Engineer: The target is a bacterial carboxymuconolactone decarboxylase-like domain-containing protein: MTESKKSGVDVRRQVMGDAFVDRALGNATEFTQPLQDFVNEHAWGGVWNREGLPLKTRSLITLAALTALKCPQELKGHVRGALNNGCTVDEIREALLHCAVYAGVPAAIDAFRAAQEVIDSYEKS

The starting nanobody, numbered sequentially along its chain, is: QVQLQESGGGLVQAGGSLRLSCAASGSTISDKGAGWYRQAPGKQREFVAISNGVKPYYAGSVKGRFTISRDNAKNTVYLQMNSLEPEDTAVYYCNVYEGELEYWGQGTQVTVSA

Here is the predicted structure of the unmutated complex.
Amino acid sequence: MTESKKSGVDVRRQVMGDAFVDRALGNATEFTQPLQDFVNEHAWGGVWNREGLPLKTRSLITLAALTALKCPQELKGHVRGALNNGCTVDEIREALLHCAVYAGVPAAIDAFRAAQEVIDSYEKS
Amino acid sequence: QVQLQESGGGLVQAGGSLRLSCAASGSTISDKGAGWYRQAPGKQREFVAISNGVKPYYAGSVKGRFTISRDNAKNTVYLQMNSLEPEDTAVYYCNVYEGELEYWGQGTQVTVSA
């Protein structure tokens, strides 16, 4: 039986993992709840839920964008997401190395450092 | 710091209902995320529900059947489980989030017989 479109929160859990989503949703306050609603609906429900690219490809694109934006905390979550989606460590390395050319070496160094932390903990779990 | 005690589990026939309670002590939970996970024998612990006091979220498998709620005066979170199925048989764990810290209870057994 073919399942229809998942909710944005369901896709978010599939990609980012339950622990990540629980912290994001559980720590939300009245002030931050609208941002969580926006992210769940538009990022996860609107874009990640589309069939035009595999989830692993979307993860690699996301890593590149976060590297360029210099967002290492958000990058850490998405490295875990990439691994969950079947990206290999080699694929993640190549995506971040590619960013050194186009987003600059300092941004790539920060991204590699953040990714290494996640890769180390991921293999131990 | 936060200590959690689940209660309300037991044996129930399919189609029945149970209400689980999670009493917190050591800190108030009114401003914290609180939720429920479950673990069936031989399976990974899986998400059931979470409440942040603003909006609840549910796993797809329980949506429409289970309801998470709070009583801040009693510092307690509840899980109302309706239309129970044998597949809901598991140990149910309460958890609470405070920033990056998470606290877990010891679990309460729910068994749903056919």

Analyst: All structures and binding effects here are computed predictions, not measurements.

Engineer: What happens when the binder takes G33->Y, K55->R and Y97->L together?

Analyst: In the parent, G33 in CDR1 makes a backbone-to-backbone hydrogen bond with target G26. K55 in CDR2 rests against target Q33 and forms a salt bridge with D37. Y97 in CDR3 hydrogen-bonds to target D22 and lies against D22 and R23. Predicted affinity is much lower, and no reliable pose emerges. A bulky ring at 33 could obstruct the close backbone approach, but this variant cannot separate the mutations.

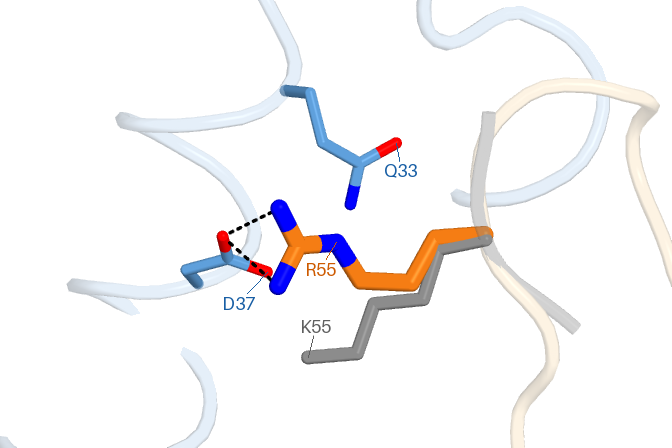
Binder K55->R beside target Q33 and D37, with the old side chain gray, the new one orange and target residues blue. Dashes in these pictures mark polar contacts in a single prediction; a bond that most other predictions lack is treated as absent in the text.

Engineer: What about Y57->N in CDR2?

Analyst: Y57 lies against target V9 and L25 and hydrogen-bonds to Q33. The predicted effect is negative, and the binder's placement becomes uncertain. Asparagine is probably too short and polar to replace the ring on that hydrophobic patch.

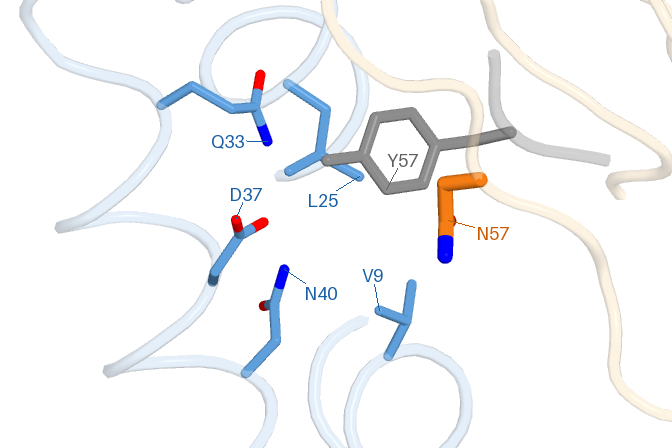
Binder Y57->N with target V9, L25 and Q33.

Engineer: And N52->D, V54->P and Y57->F, all in CDR2?

Analyst: N52 hydrogen-bonds to the target's L25 backbone and to Q33, and sits against G26. V54 touches target Q33, while Y57 spans V9, L25 and Q33. The combination is expected to reduce affinity sharply, and it yields no dependable pose. Aspartate lacks asparagine's hydrogen-bond donor, proline constrains the loop, and phenylalanine lacks the hydroxyl. Any of these might contribute.

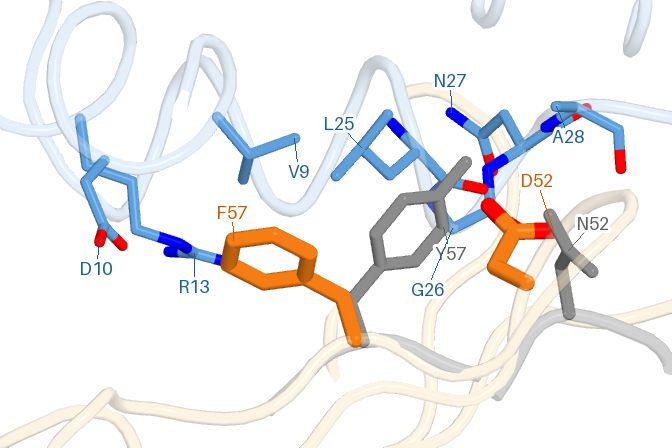
Binder Y57->F and N52->D, laid onto the parent's pose, near target V9, R13, L25 and G26.

Engineer: How does I50->W with N52->I and Y97->F fare?

Analyst: I50 in CDR2 and Y97 both contact target D22, while N52 bonds to L25 and Q33. Predicted affinity is far lower, with no trustworthy arrangement of the complex. Isoleucine cannot make N52's side-chain hydrogen bonds, and tryptophan may crowd the interface, though neither is tested alone here.

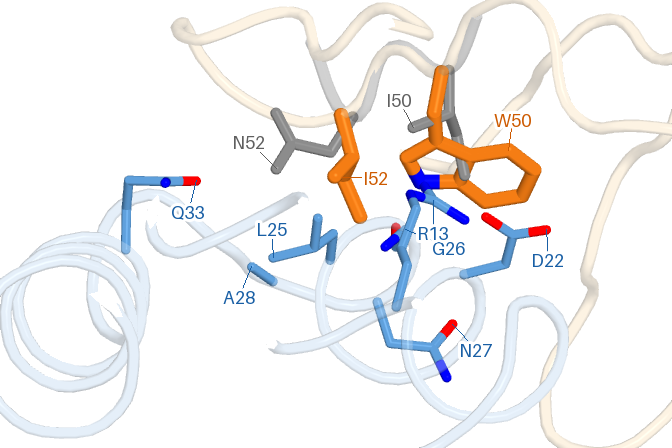
Binder N52->I and I50->W, laid onto the parent's pose, near target D22, L25, G26 and Q33.

Engineer: What does K55->R do by itself?

Analyst: The lysine touches target Q33 and pairs with D37. Predicted affinity is essentially unchanged, so the parent stays. Arginine keeps the Q33 contact and salt bridge and also leans against D37, while binder Y37 gains a hydrogen bond to target R13. Either long, positive side chain seems to suit this acidic spot.

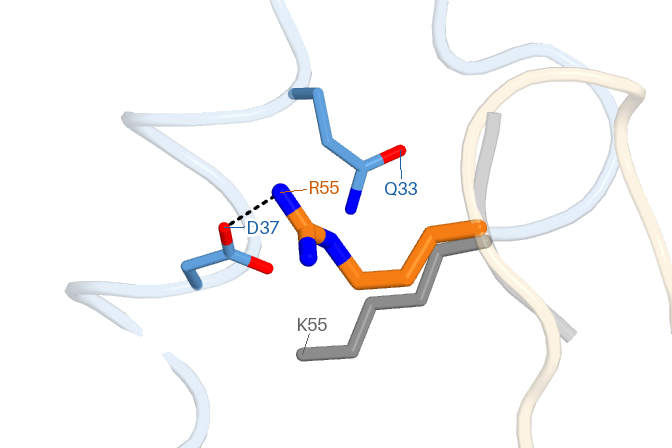
Binder K55->R with target Q33 and D37.

Engineer: Suppose Y57->Q is the only change.

Analyst: That removes the ring lying on target V9 and L25 and the hydroxyl available to Q33. The predicted effect is neutral, and the mutation is not kept. Glutamine retains only the L25 contact. Elsewhere, binder I50 picks up target L25, binder K55 settles against target D37, and binder Y37 bonds to target R13. These adjustments may offset the loss.

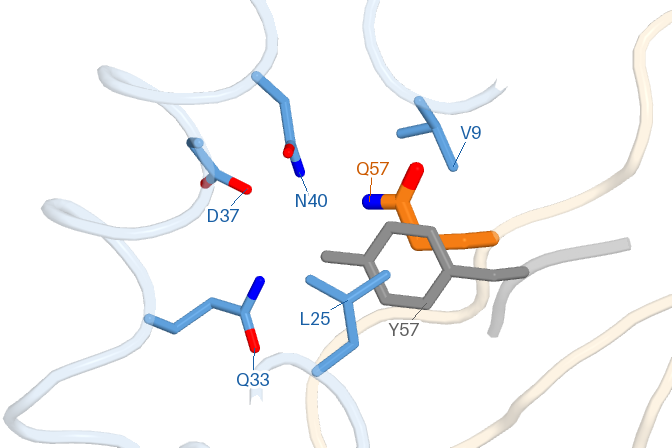
Binder Y57->Q with target V9, L25, Q33 and D37.

Engineer: And Y57->V?

Analyst: Again the tyrosine's contacts with target V9, L25 and Q33 are at stake. Predicted affinity is lower, and the pose is unresolved. Valine is hydrophobic but short, like asparagine, which suggests that reach matters here.

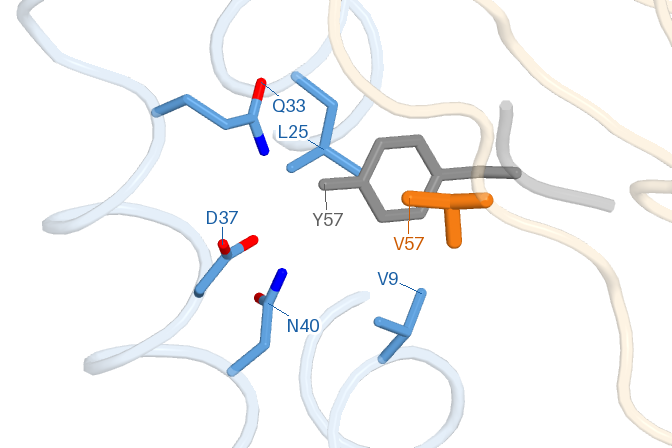
Binder Y57->V with target V9, L25 and Q33.

Engineer: What comes of N52->Y, Y57->D and G99->Y?

Analyst: N52 and Y57 both engage target L25 and Q33, and G99 in CDR3 makes a backbone hydrogen bond to target N27. The predicted effect is strongly negative, and no convincing pose remains. Large rings replace small residues while a charge lands by a hydrophobic patch, so there are several plausible causes.

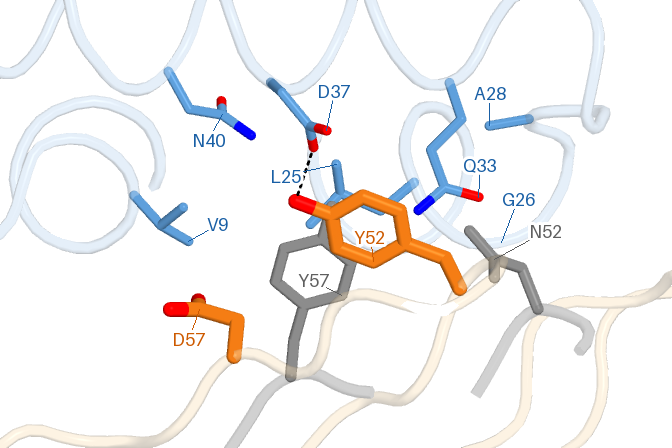
Binder N52->Y and Y57->D near target V9, L25, G26 and Q33.

Engineer: What about N52->M alone?

Analyst: The asparagine links the target's L25 backbone and Q33 while sitting against G26. Methionine is expected to reduce affinity greatly, and the binder has no clear placement. The flexible, nonpolar chain presumably cannot replace the amide's hydrogen bonds.

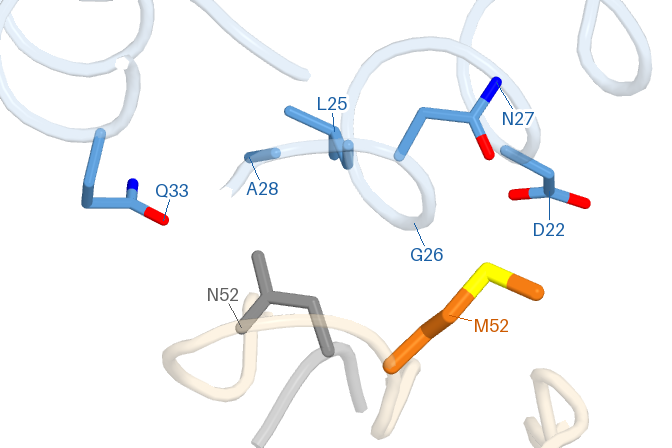
Binder N52->M with target L25, G26 and Q33.

Engineer: How about G33->N?

Analyst: Binder G33 bonds backbone to backbone with target G26. Predicted affinity is much lower, without a credible pose. Two glycines let the chains come very close, so even a modest side chain may hold them apart.

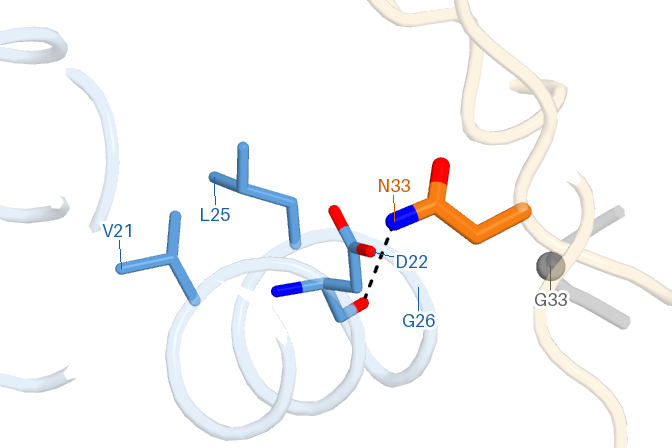
Binder G33->N with target D22, L25 and G26.

Engineer: And N52->F?

Analyst: This replaces the amide that bonds to target L25 and Q33 next to G26. The predicted effect is heavily negative, and the docking is again uncertain. Together with methionine, this suggests a snug polar site that does not welcome hydrophobic bulk.

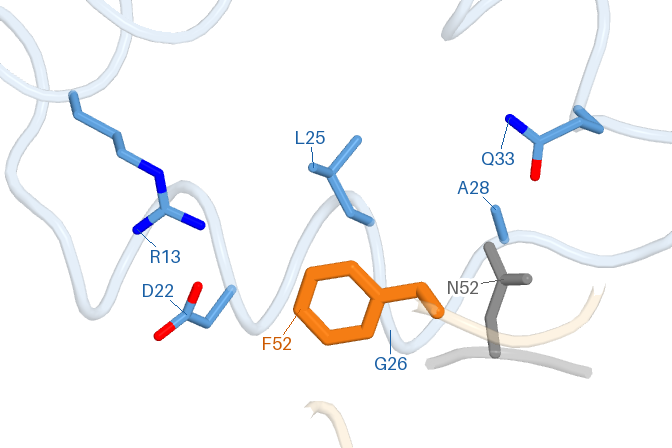
Binder N52->F with target L25, G26 and Q33.

Engineer: What does E102->A do in CDR3?

Analyst: E102 has no persistent contact with the target. Predicted affinity is higher, and this variant becomes the parent. Alanine makes no lasting contact either, so the contacts do not explain the gain. Removing a negative charge might help near a target face that carries several acidic residues, but that is speculation.

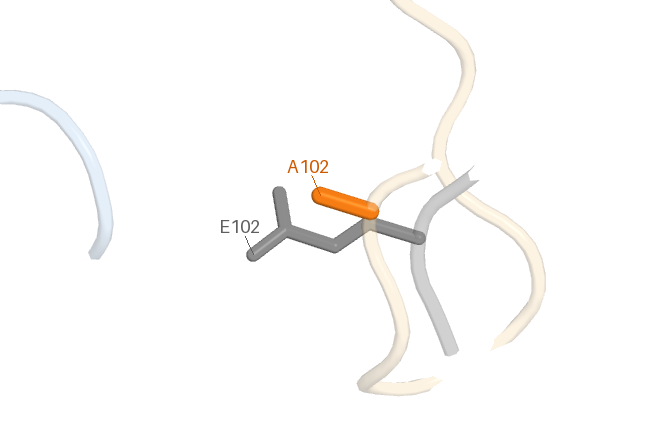
Binder E102->A, with no target residue close enough to be drawn.

Engineer: On that parent, what about P56->K in CDR2?

Analyst: P56 sits between binder K55 and Y57 but does not steadily touch the target. The mutation is expected to enhance affinity, and it joins E102->A in the parent. The lysine also stays out of steady contact. Added positive charge or altered loop flexibility could be responsible, though no contact supports either.

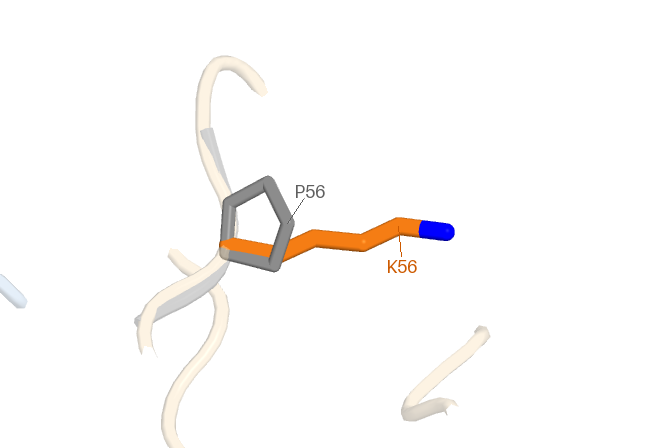
Binder P56->K, with no target residue near enough to show.

Engineer: How does Y97->R fare?

Analyst: Y97 hydrogen-bonds to target D22 and lies along D22 and R23. Predicted affinity is lower. Arginine still touches both, but the D22 hydrogen bond is gone and its charge sits close to that of R23. Binder G99 also loses its bond to target N27. Repulsion from R23 may unsettle CDR3.

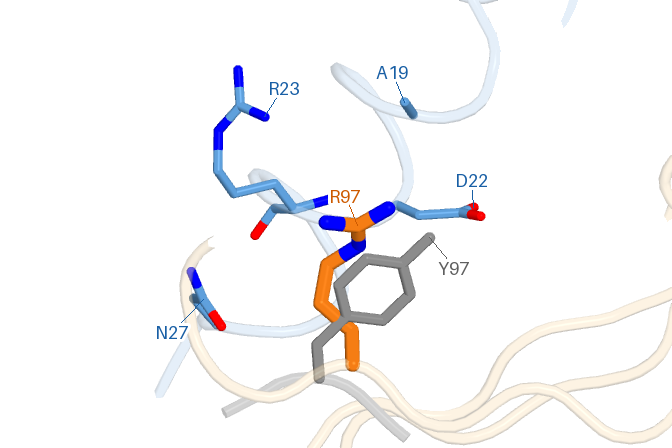
Binder Y97->R with target D22, R23 and N27.

Engineer: What about Y57->Q on the current parent?

Analyst: The tyrosine still covers target V9 and L25 and bonds to Q33. This time the predicted effect is strongly negative. Glutamine now touches V9 and hydrogen-bonds to target R13, leaving L25 and Q33. The same mutation was neutral before E102->A and P56->K, so its effect appears to depend on the background. Replacing the neighboring proline may change how the loop presents position 57.

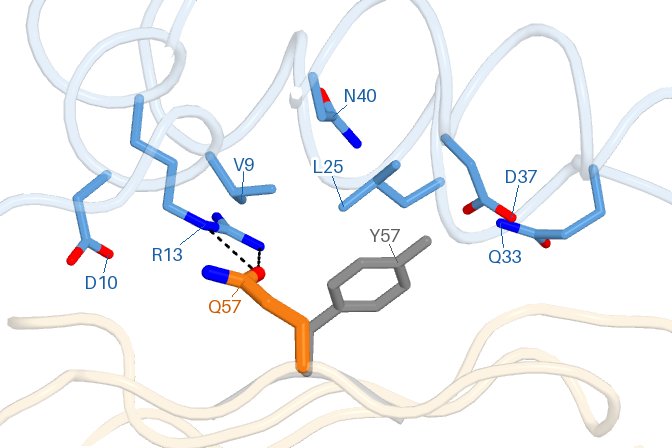
Binder Y57->Q with target V9, R13, L25 and Q33.

Engineer: What happens with T28->S, D31->N and Y97->L?

Analyst: Binder T28 and D31 in CDR1 have no stable target contacts, while Y97 bonds to target D22 and touches D22 and R23. Predicted affinity is higher, and all three mutations enter the parent. S28 and N31 remain out of steady contact. Leucine gives up the hydrogen bond and nestles against target D22 and G26. A compact nonpolar group may suit that surface, and D31->N removes another negative charge, but no single mutation can take the credit. The earlier variant with Y97->L also changed G33, which plausibly accounts for its predicted loss.

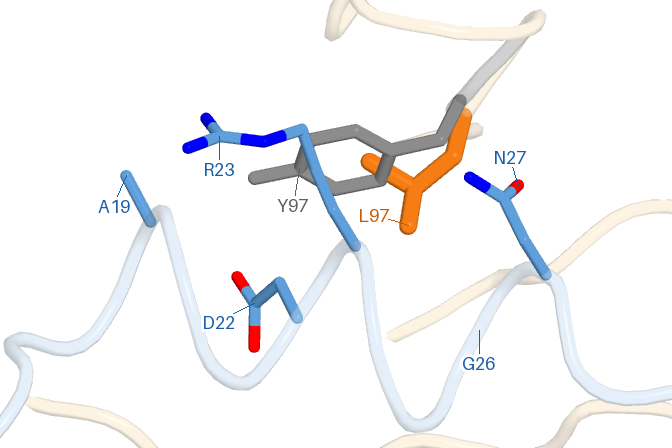
Binder Y97->L with target D22, R23 and G26.

Engineer: And L97->K from there?

Analyst: The leucine rests on target D22 and G26. Lysine is expected to reduce affinity substantially. It keeps only the D22 contact, and binder E100 loses its contact with target R23. As with arginine, a positive charge seems poorly suited here despite the nearby aspartate, perhaps because R23 is also close.

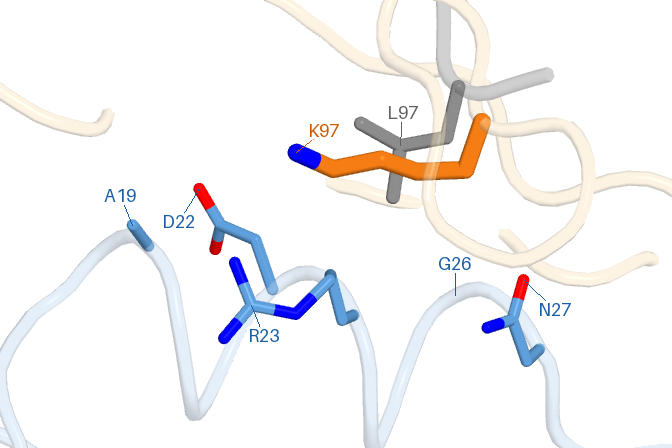
Binder L97->K with target D22, R23 and G26.

Engineer: Which design comes out best overall?

Analyst: The one carrying T28->S, D31->N, P56->K, Y97->L and E102->A: QVQLQESGGGLVQAGGSLRLSCAASGSSISNKGAGWYRQAPGKQREFVAISNGVKKYYAGSVKGRFTISRDNAKNTVYLQMNSLEPEDTAVYYCNVLEGELAYWGQGTQVTVSA

Its predicted affinity is much higher than that of the starting nanobody, although the modelled interface is only moderately certain.

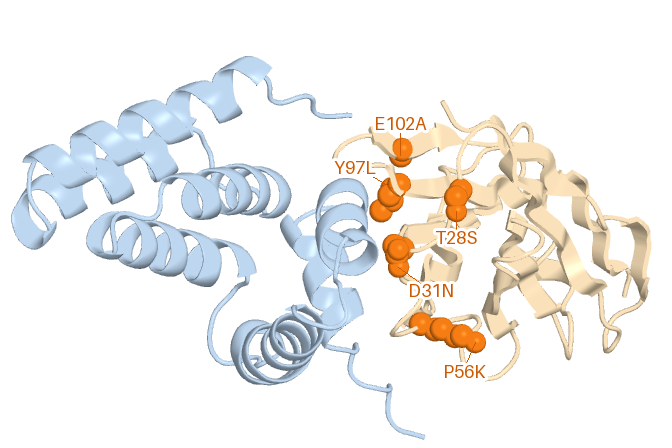
The final complex, with the target pale blue, the binder pale orange and the side chains that differ from the start as orange spheres.

Engineer: So what does this target want from a binder?

Analyst: The predictions favor a close fit to the mostly helical surface around target D22, L25, G26 and Q33. They favor glycine at binder 33 for the backbone bond to target G26, and asparagine at 52 for the bonds to L25 and Q33. Tyrosine is the most dependable choice at 57, covering target V9 and L25 while reaching Q33. Position 55 takes lysine or arginine opposite target D37, and 97 does well with an uncharged residue, leucine in the best design.

Around that core in the model, binder Y37 and I50 meet target D22, binder F47 lies on target R13, and binder V54 touches target E30 and Q33. In CDR3, G99 bonds to target N27 and E100 forms a salt bridge with target R23. These positions are not varied individually, so their preferences are less certain.

The predictions argue against a side chain at 33, hydrophobic bulk at 52, short residues at 57 and positive charge at 97. Each predicted gain includes a change outside the direct contacts that makes the binder less negative, a suggestive pattern with no established cause. The predictions therefore favor preserving the hydrogen-bonded core, keeping position 97 uncharged and tuning the loop residues around them.